Client: A tyrosine stands out on one helix of my target, a transcriptional repressor from Pseudomonadota. I have a 74-residue minibinder and some swaps to ask about.

The target: MPHTHTNTHSLTDPLMDKVANKCAENGARLTPKRSKLLACLLKSNHALSAYEIIDLFKQQNDENISAMSAYRILEFLEEQQLVHKLQLANKYIACKHIACDHSHETSQFLICIKCSKVREVSIDKAVVEAISHNVTDAGFTLASRQLEVNCVCDKCTQL

The starting binder: GPEYRFRFELSKRQARLFEEALELMEEGALLDDDPDEPETPVETRAKAVRYAPDYMLSKYGPPEPPDVEVEILV

This is the structural model for those sequences.
Amino acid sequence: MPHTHTNTHSLTDPLMDKVANKCAENGARLTPKRSKLLACLLKSNHALSAYEIIDLFKQQNDENISAMSAYRILEFLEEQQLVHKLQLANKYIACKHIACDHSHETSQFLICIKCSKVREVSIDKAVVEAISHNVTDAGFTLASRQLEVNCVCDKCTQL
Amino acid sequence: GPEYRFRFELSKRQARLFEEALELMEEGALLDDDPDEPETPVETRAKAVRYAPDYMLSKYGPPEPPDVEVEILV
């Protein structure tokens, strides 16, 4: 039995404590595995696939996690709005604003199609409303208030 | 996006191999003691079927898109 199986980051991590409290308000529990997987994503500057997350989880925690378990956790984290699945890249990134009370702000994700580097930028509410108006005029309904844009980062632009 | 339904026929041997692959993925879930609520075997199989294609593709990255410069999720 591991003698230190209790939360490796239970010691005064204010962000994770705030996240755990917000999960609890929703009737959900931020278990140690859920916290460890979220931490893997928080430390990354790149969007990660499920395969990359599982590999990173092992490296950072010296502990294996099955694919099934990782997907269950990713679904939980998405439901809690702690993680965003980038649909075009089929990869995941932690929300950089998970501790913020600015729940009404909309994020734009700039995704490099060459190296998967991701940068989250804030979008003005008026811009979101203009996009939503154009979408509605085209006969569609905006299903997400987070926007993903395929780009090429500065490093990948250089030949 | 929209839901799709797939229907295909397998030989008895192919069907057994397909089921064995799903069982291997499901066995990993049994070693995980962290679920909020126990799943029925039917629920576990449904998740295995849903996750397996994504997991297989996650090793290789997304396919190269055609000449698409900007895509906005609608």

Consultant: That is the target's Tyr71. All structures and outcomes here are computed, not measured. Each variant is built on and compared with the best design so far, the reference. Initially that is the starting binder, which has no reliable placement on the target.

Client: What do G28N and D54T do, one in each binder helix?

Consultant: Predicted affinity falls. Glycine gains an amide side chain and aspartate gives way to neutral threonine, but neither design docks convincingly, so contacts cannot say why.

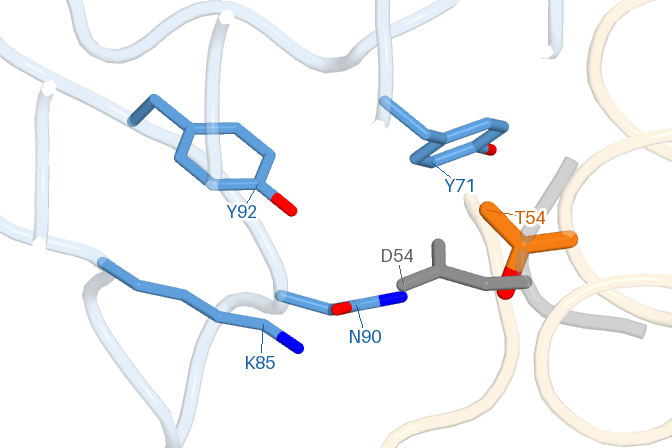
D54T near target Tyr71, Lys85 and Asn90, with the old side chain gray, the new one orange and target residues blue. Only one of the repeated predictions is pictured each time, with dashes for its possible hydrogen bonds; the description keeps to bonds found in a majority of the models.

Client: And D32E in the binder's loop, with Y55V in its second helix?

Consultant: The pair is predicted to diminish binding. It lengthens an acid and removes an aromatic ring, with the binder's position still uncertain.

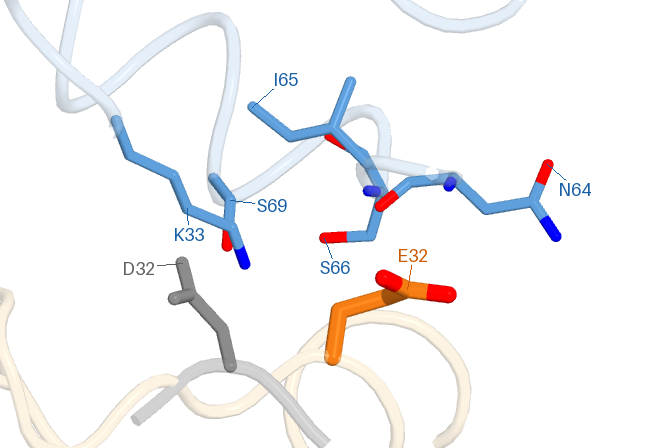
D32E near target Lys33, Ser66 and Ser69.

Client: What about G28Q with D54I?

Consultant: Again predicted affinity falls. A longer amide and a hydrophobic side chain at these helical positions still yield no dependable pose.

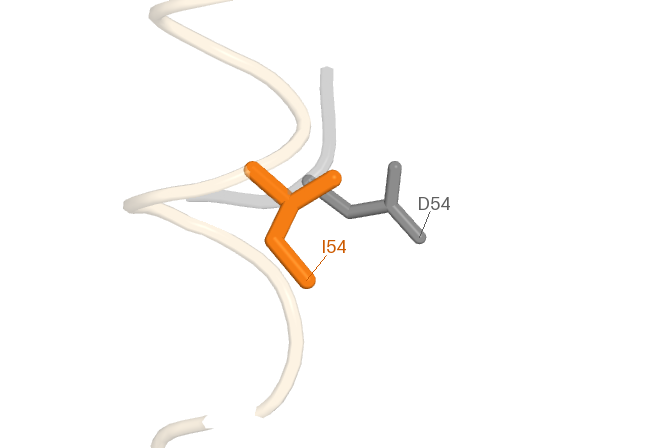
D54I, with the old binder laid onto the new pose and no target residue close enough to draw.

Client: How do A29L in the first helix and D33K in the loop fare?

Consultant: They are expected to diminish binding. One adds bulk and the other reverses a charge, but there is no trustworthy complex to interpret.

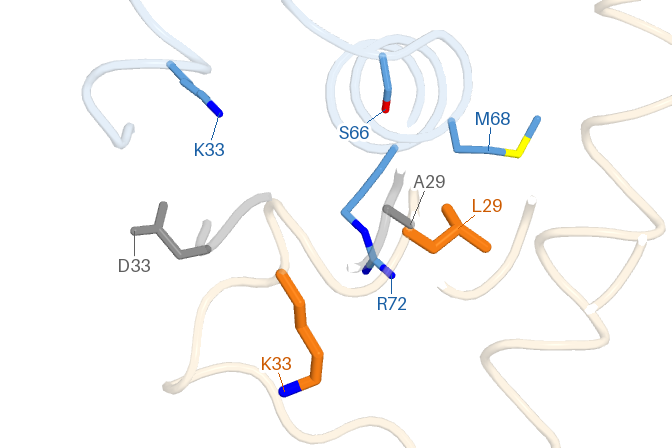
A29L and D33K near target Lys33, Ser66, Met68 and Arg72.

Client: M25L and A46V, one in each helix?

Consultant: Predicted affinity falls here too. Both swaps stay hydrophobic, and the docking remains unresolved.

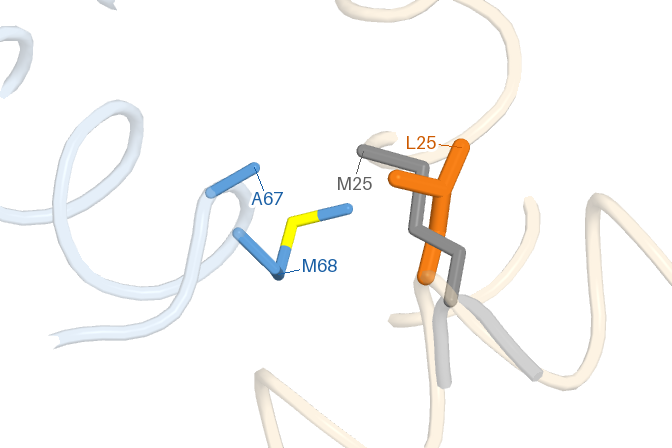
M25L beside target Ala67 and Met68.

Client: What happens with E71Q and V74L in the binder's second strand?

Consultant: Predicted affinity is about level. Removing a charge and enlarging the last residue leave the binder without a clear site.

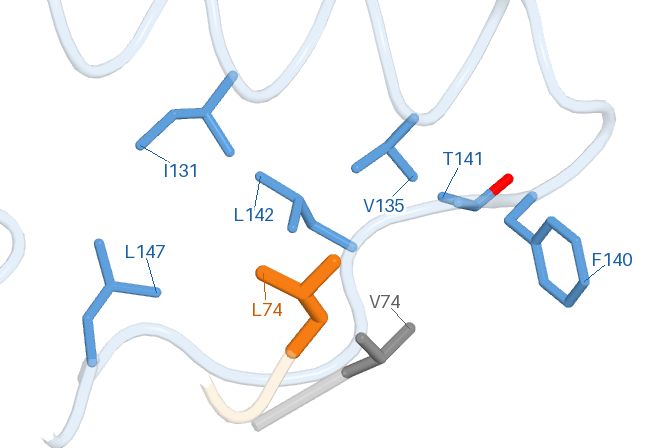
V74L near target Ile131, Val135 and Phe140.

Client: And V49I alone, in the second helix?

Consultant: Predicted binding hardly moves. One extra carbon does not settle where the binder sits.

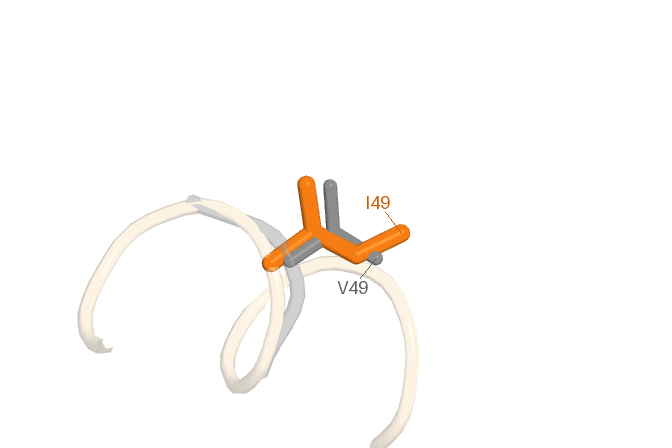
V49I, with the old binder overlaid on the new pose and no target residue in range.

Client: D34G in the loop, plus R50Y in the second helix?

Consultant: Predicted affinity is much the same. Two opposite charges disappear, the placement stays doubtful, and the starting binder remains the reference.

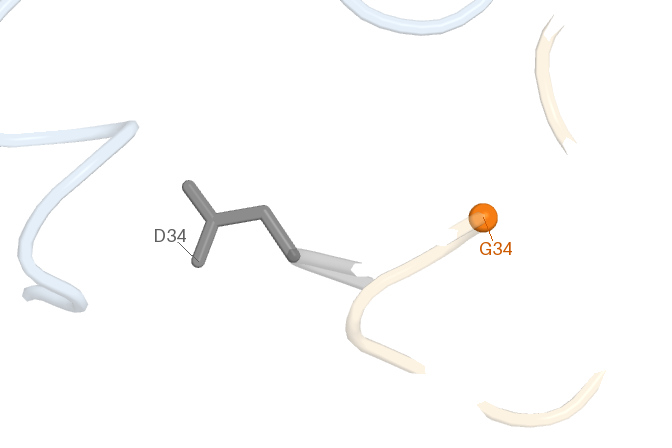
D34G, with the old binder superposed on the new pose and no target residue nearby.

Client: What of E19L and L31K, both in the first helix?

Consultant: Predicted affinity rises, and this variant becomes the reference. The binder now has a definable pose, yet neither its Leu19 nor its Lys31 keeps in contact with the target. The benefit may be indirect, perhaps through how the helix packs within the binder, and it cannot be assigned to either swap.

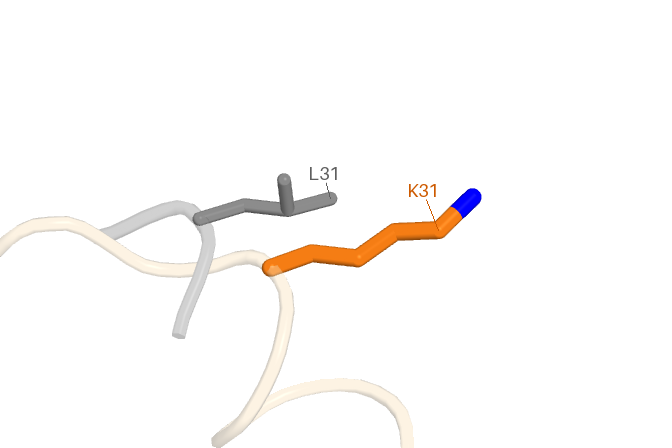
L31K, with no target residue close enough to draw.

Client: How about D54S and L57F in the second helix?

Consultant: The modelled interface improves, and both swaps carry forward. Binder Asp54 lies against target Tyr71, hydrogen-bonds to it and to Asn90, and forms a salt bridge with Lys85. Ser54 gives up that bridge, keeps the rest and adds a backbone hydrogen bond with Asn90, so a small hydroxyl may fit better here. Binder Phe57, like the leucine, only grazes Asn90. Elsewhere, binder Asp33 pairs with target Lys33, and binder Ala48 settles against target Met68. Neither swap is tested alone.

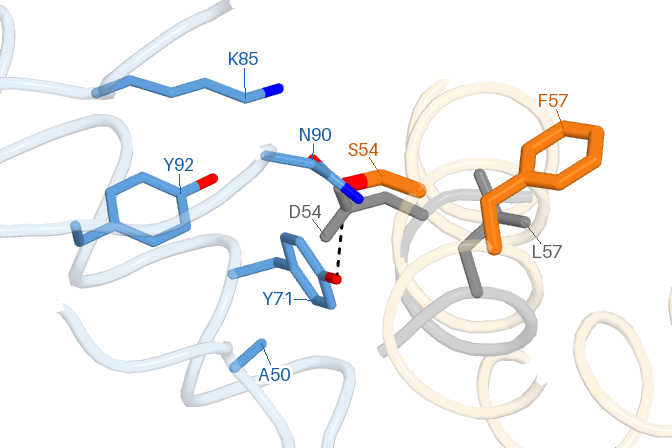
D54S and L57F near target Tyr71, Lys85 and Asn90.

Client: And E43Q, in the same helix?

Consultant: It is predicted to diminish binding. Neither side chain holds a target contact, but the surroundings shift. The new Asp33 and Ala48 contacts go, binder Tyr51 stops resting against target Glu75, and binder Lys47 comes near target Arg72. Removing an acid may leave those positive charges less well offset.

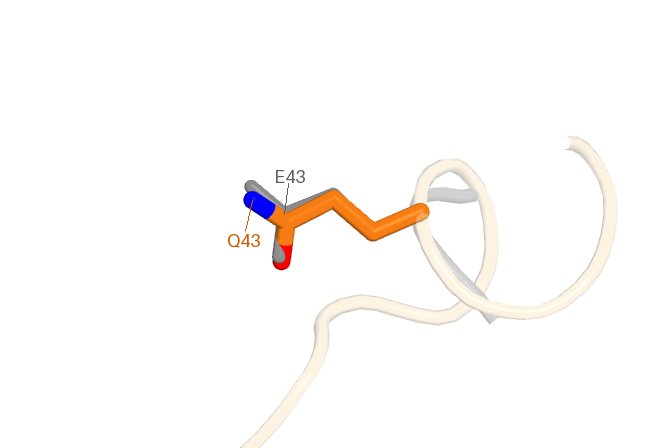
E43Q, with no target residue within drawing distance.

Client: What does L17K do in the first helix?

Consultant: Predicted affinity falls. Neither residue consistently reaches the target, and an added backbone hydrogen bond between binder Ser54 and target Tyr71 does not explain the loss. Lysine might disturb the binder's own packing.

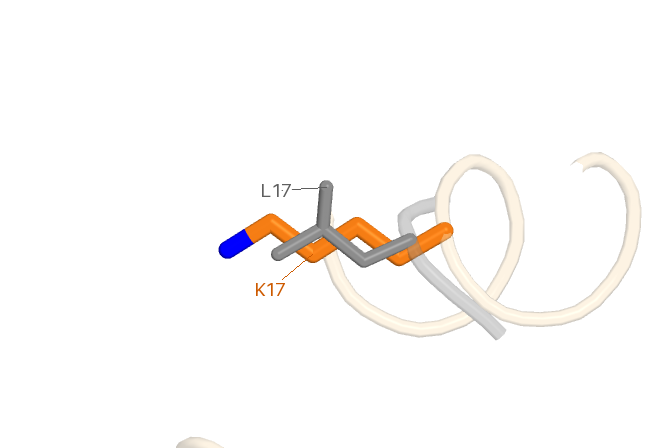
L17K, with no target residue nearby.

Client: M25R in the first helix, together with Y51M in the second?

Consultant: The modelled interface deteriorates sharply, and the binder loses its reliable placement. In the reference, binder Met25 nestles against target Ala67, Met68 and Tyr71. Binder Tyr51 lies across target Met68, Tyr71, Arg72 and Glu75, hydrogen-bonding to the last. Arginine brings charge to a largely nonpolar patch, while methionine lacks both ring and hydroxyl. Either could account for the damage.

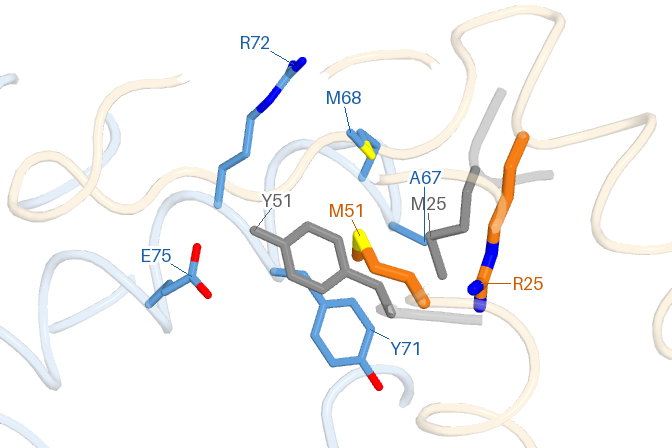
Y51M and M25R, laid onto the earlier design's pose, near target Ala67, Met68, Tyr71, Arg72 and Glu75.

Client: What about L24V in the first helix and D36S in the loop?

Consultant: They are predicted to diminish binding. Binder Leu24 rests on target Ala67, which the shorter valine scarcely reaches. Binder Asp36 forms salt bridges with target Arg29 and Arg34, whereas serine merely brushes them. Binder Glu37 picks up a bridge to Arg34, apparently without making up the difference.

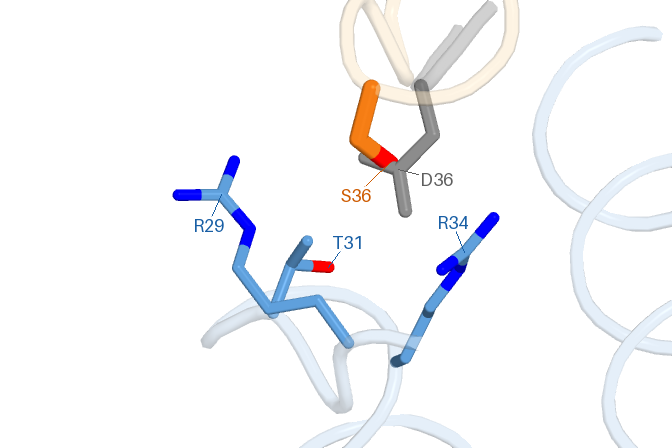
D36S near target Arg29, Thr31 and Arg34.

Client: And L24E by itself?

Consultant: Predicted affinity rises greatly, making this the reference. Binder Glu24 only skims target Ala67, so its own contact does not explain the gain. Elsewhere, binder Tyr55 now lies against target Ile54, and binder Ser58 hydrogen-bonds to the backbone of target Tyr51, although the bridge from binder Asp33 to target Lys33 goes. The binder may have shifted to seat its second helix better. Since valine also loosens the Ala67 contact, that loosening alone probably does not explain the previous variant.

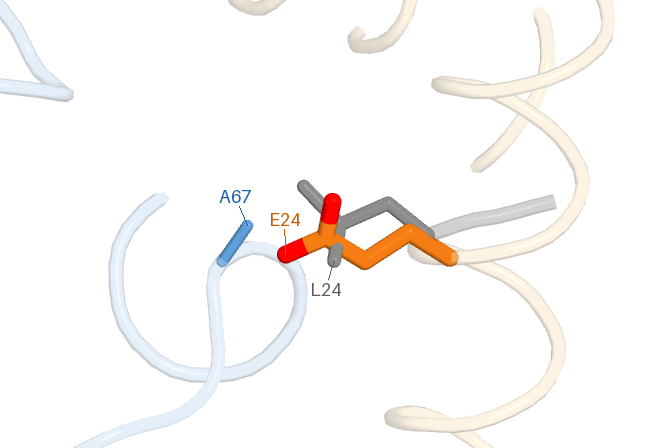
L24E beside target Ala67.

Client: How does the loop swap T40S fare with F57L?

Consultant: Predicted affinity falls steeply. Binder position 40 has no lasting target contact either way, and position 57 just brushes target Asn90 with either side chain. Phe57 may matter more than its contacts suggest, but the loop swap could equally be responsible.

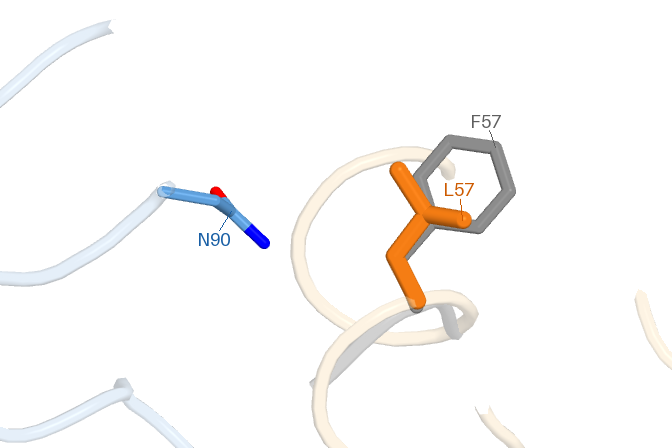
F57L beside target Asn90.

Client: What happens with A29G and Y51R?

Consultant: The modelled interface deteriorates badly. Binder Ala29 sits against target Met68; glycine hardly reaches it and may also loosen the first helix. Binder Arg51 still meets target Tyr71 and forms a salt bridge with Glu75, but it loses the tyrosine's packing against Met68 and puts positive charge beside target Arg72. Binder Arg50 also loses its bridge to Glu75, and binder Ser54 and Tyr55 lose their packing against target Tyr71 and Ile54, respectively. Both swaps withdraw from Met68, which may be their shared cost.

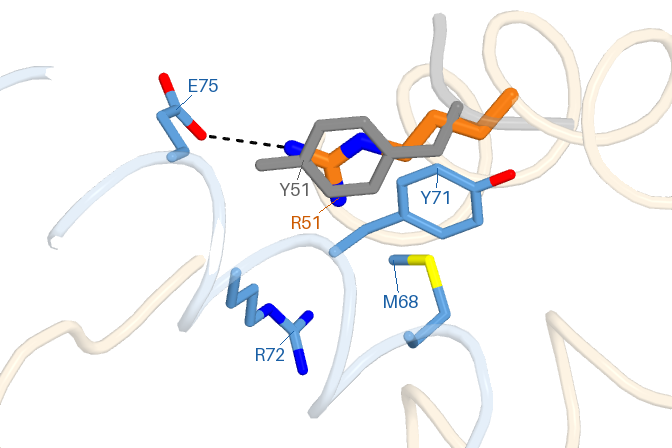
Y51R among target Met68, Tyr71, Arg72 and Glu75.

Client: And R50A with S58V, both in the second helix?

Consultant: Together they are predicted to diminish binding severely. Alanine removes the salt bridge from binder Arg50 to target Glu75. Valine leans on target Ser49 but has no hydroxyl to replace binder Ser58's bond to the backbone of target Tyr51. Packing also goes between binder Tyr51 and target Glu75, and between binder Tyr55 and target Ile54. The lost polar contacts plausibly help position the helix, though their separate worth is unknown.

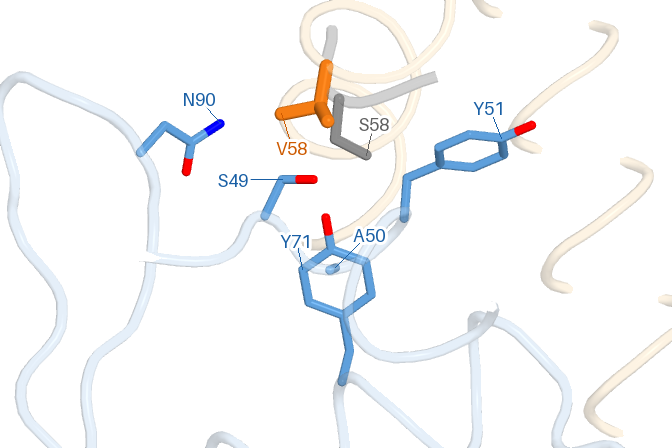
S58V near target Ser49, Ala50 and Tyr51.

Client: Which design comes out best overall?

Consultant: The one carrying E19L, L24E, L31K, D54S and L57F. Its predicted binding is far better than the starting binder's, and its interface is modelled with confidence.

Its sequence: GPEYRFRFELSKRQARLFLEALEEMEEGALKDDDPDEPETPVETRAKAVRYAPSYMFSKYGPPEPPDVEVEILV

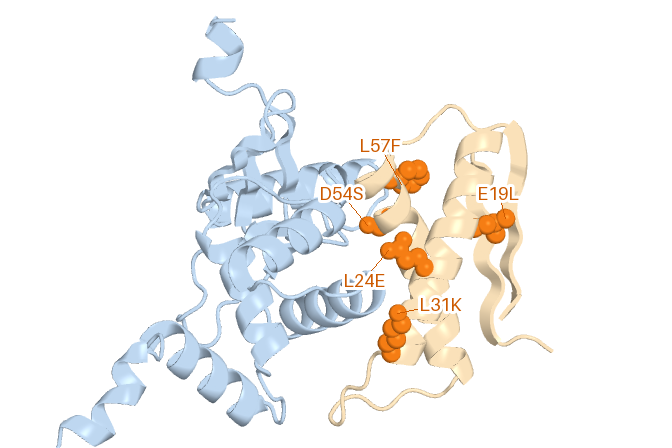
The whole final complex, with the target pale blue, the binder pale orange and side chains that differ from the start as orange spheres.

Client: So what does this target want from a binder?

Consultant: The predictions favor nonpolar and aromatic cover for target Ala67, Met68 and Tyr71. Binder Met25 spans all three, while the small Ala29 and Ala48 fit against Met68. Binder Tyr51 combines ring packing with a hydrogen bond to target Glu75, and binder Tyr55 extends the cover to target Tyr51 and Ile54.

Around that core, they favor small hydroxyls and complementary charges. Binder Ser54 bonds to target Tyr71 and Asn90, and binder Ser58 to the target's backbone. Binder Asp32 and Glu39 pair with target Arg72, while binder Lys47 and Arg50 pair with target Glu75. Glutamate is favored over leucine at binder position 24, despite making little contact.

The predictions disfavor arginine at binder positions 25 and 51, loss of the ring at 51, and loss of the polar side chains at 50 and 58, although those lessons come from paired swaps. They also favor keeping binder Leu17 and Glu43, since changing either lowers predicted affinity even though neither holds on to the target.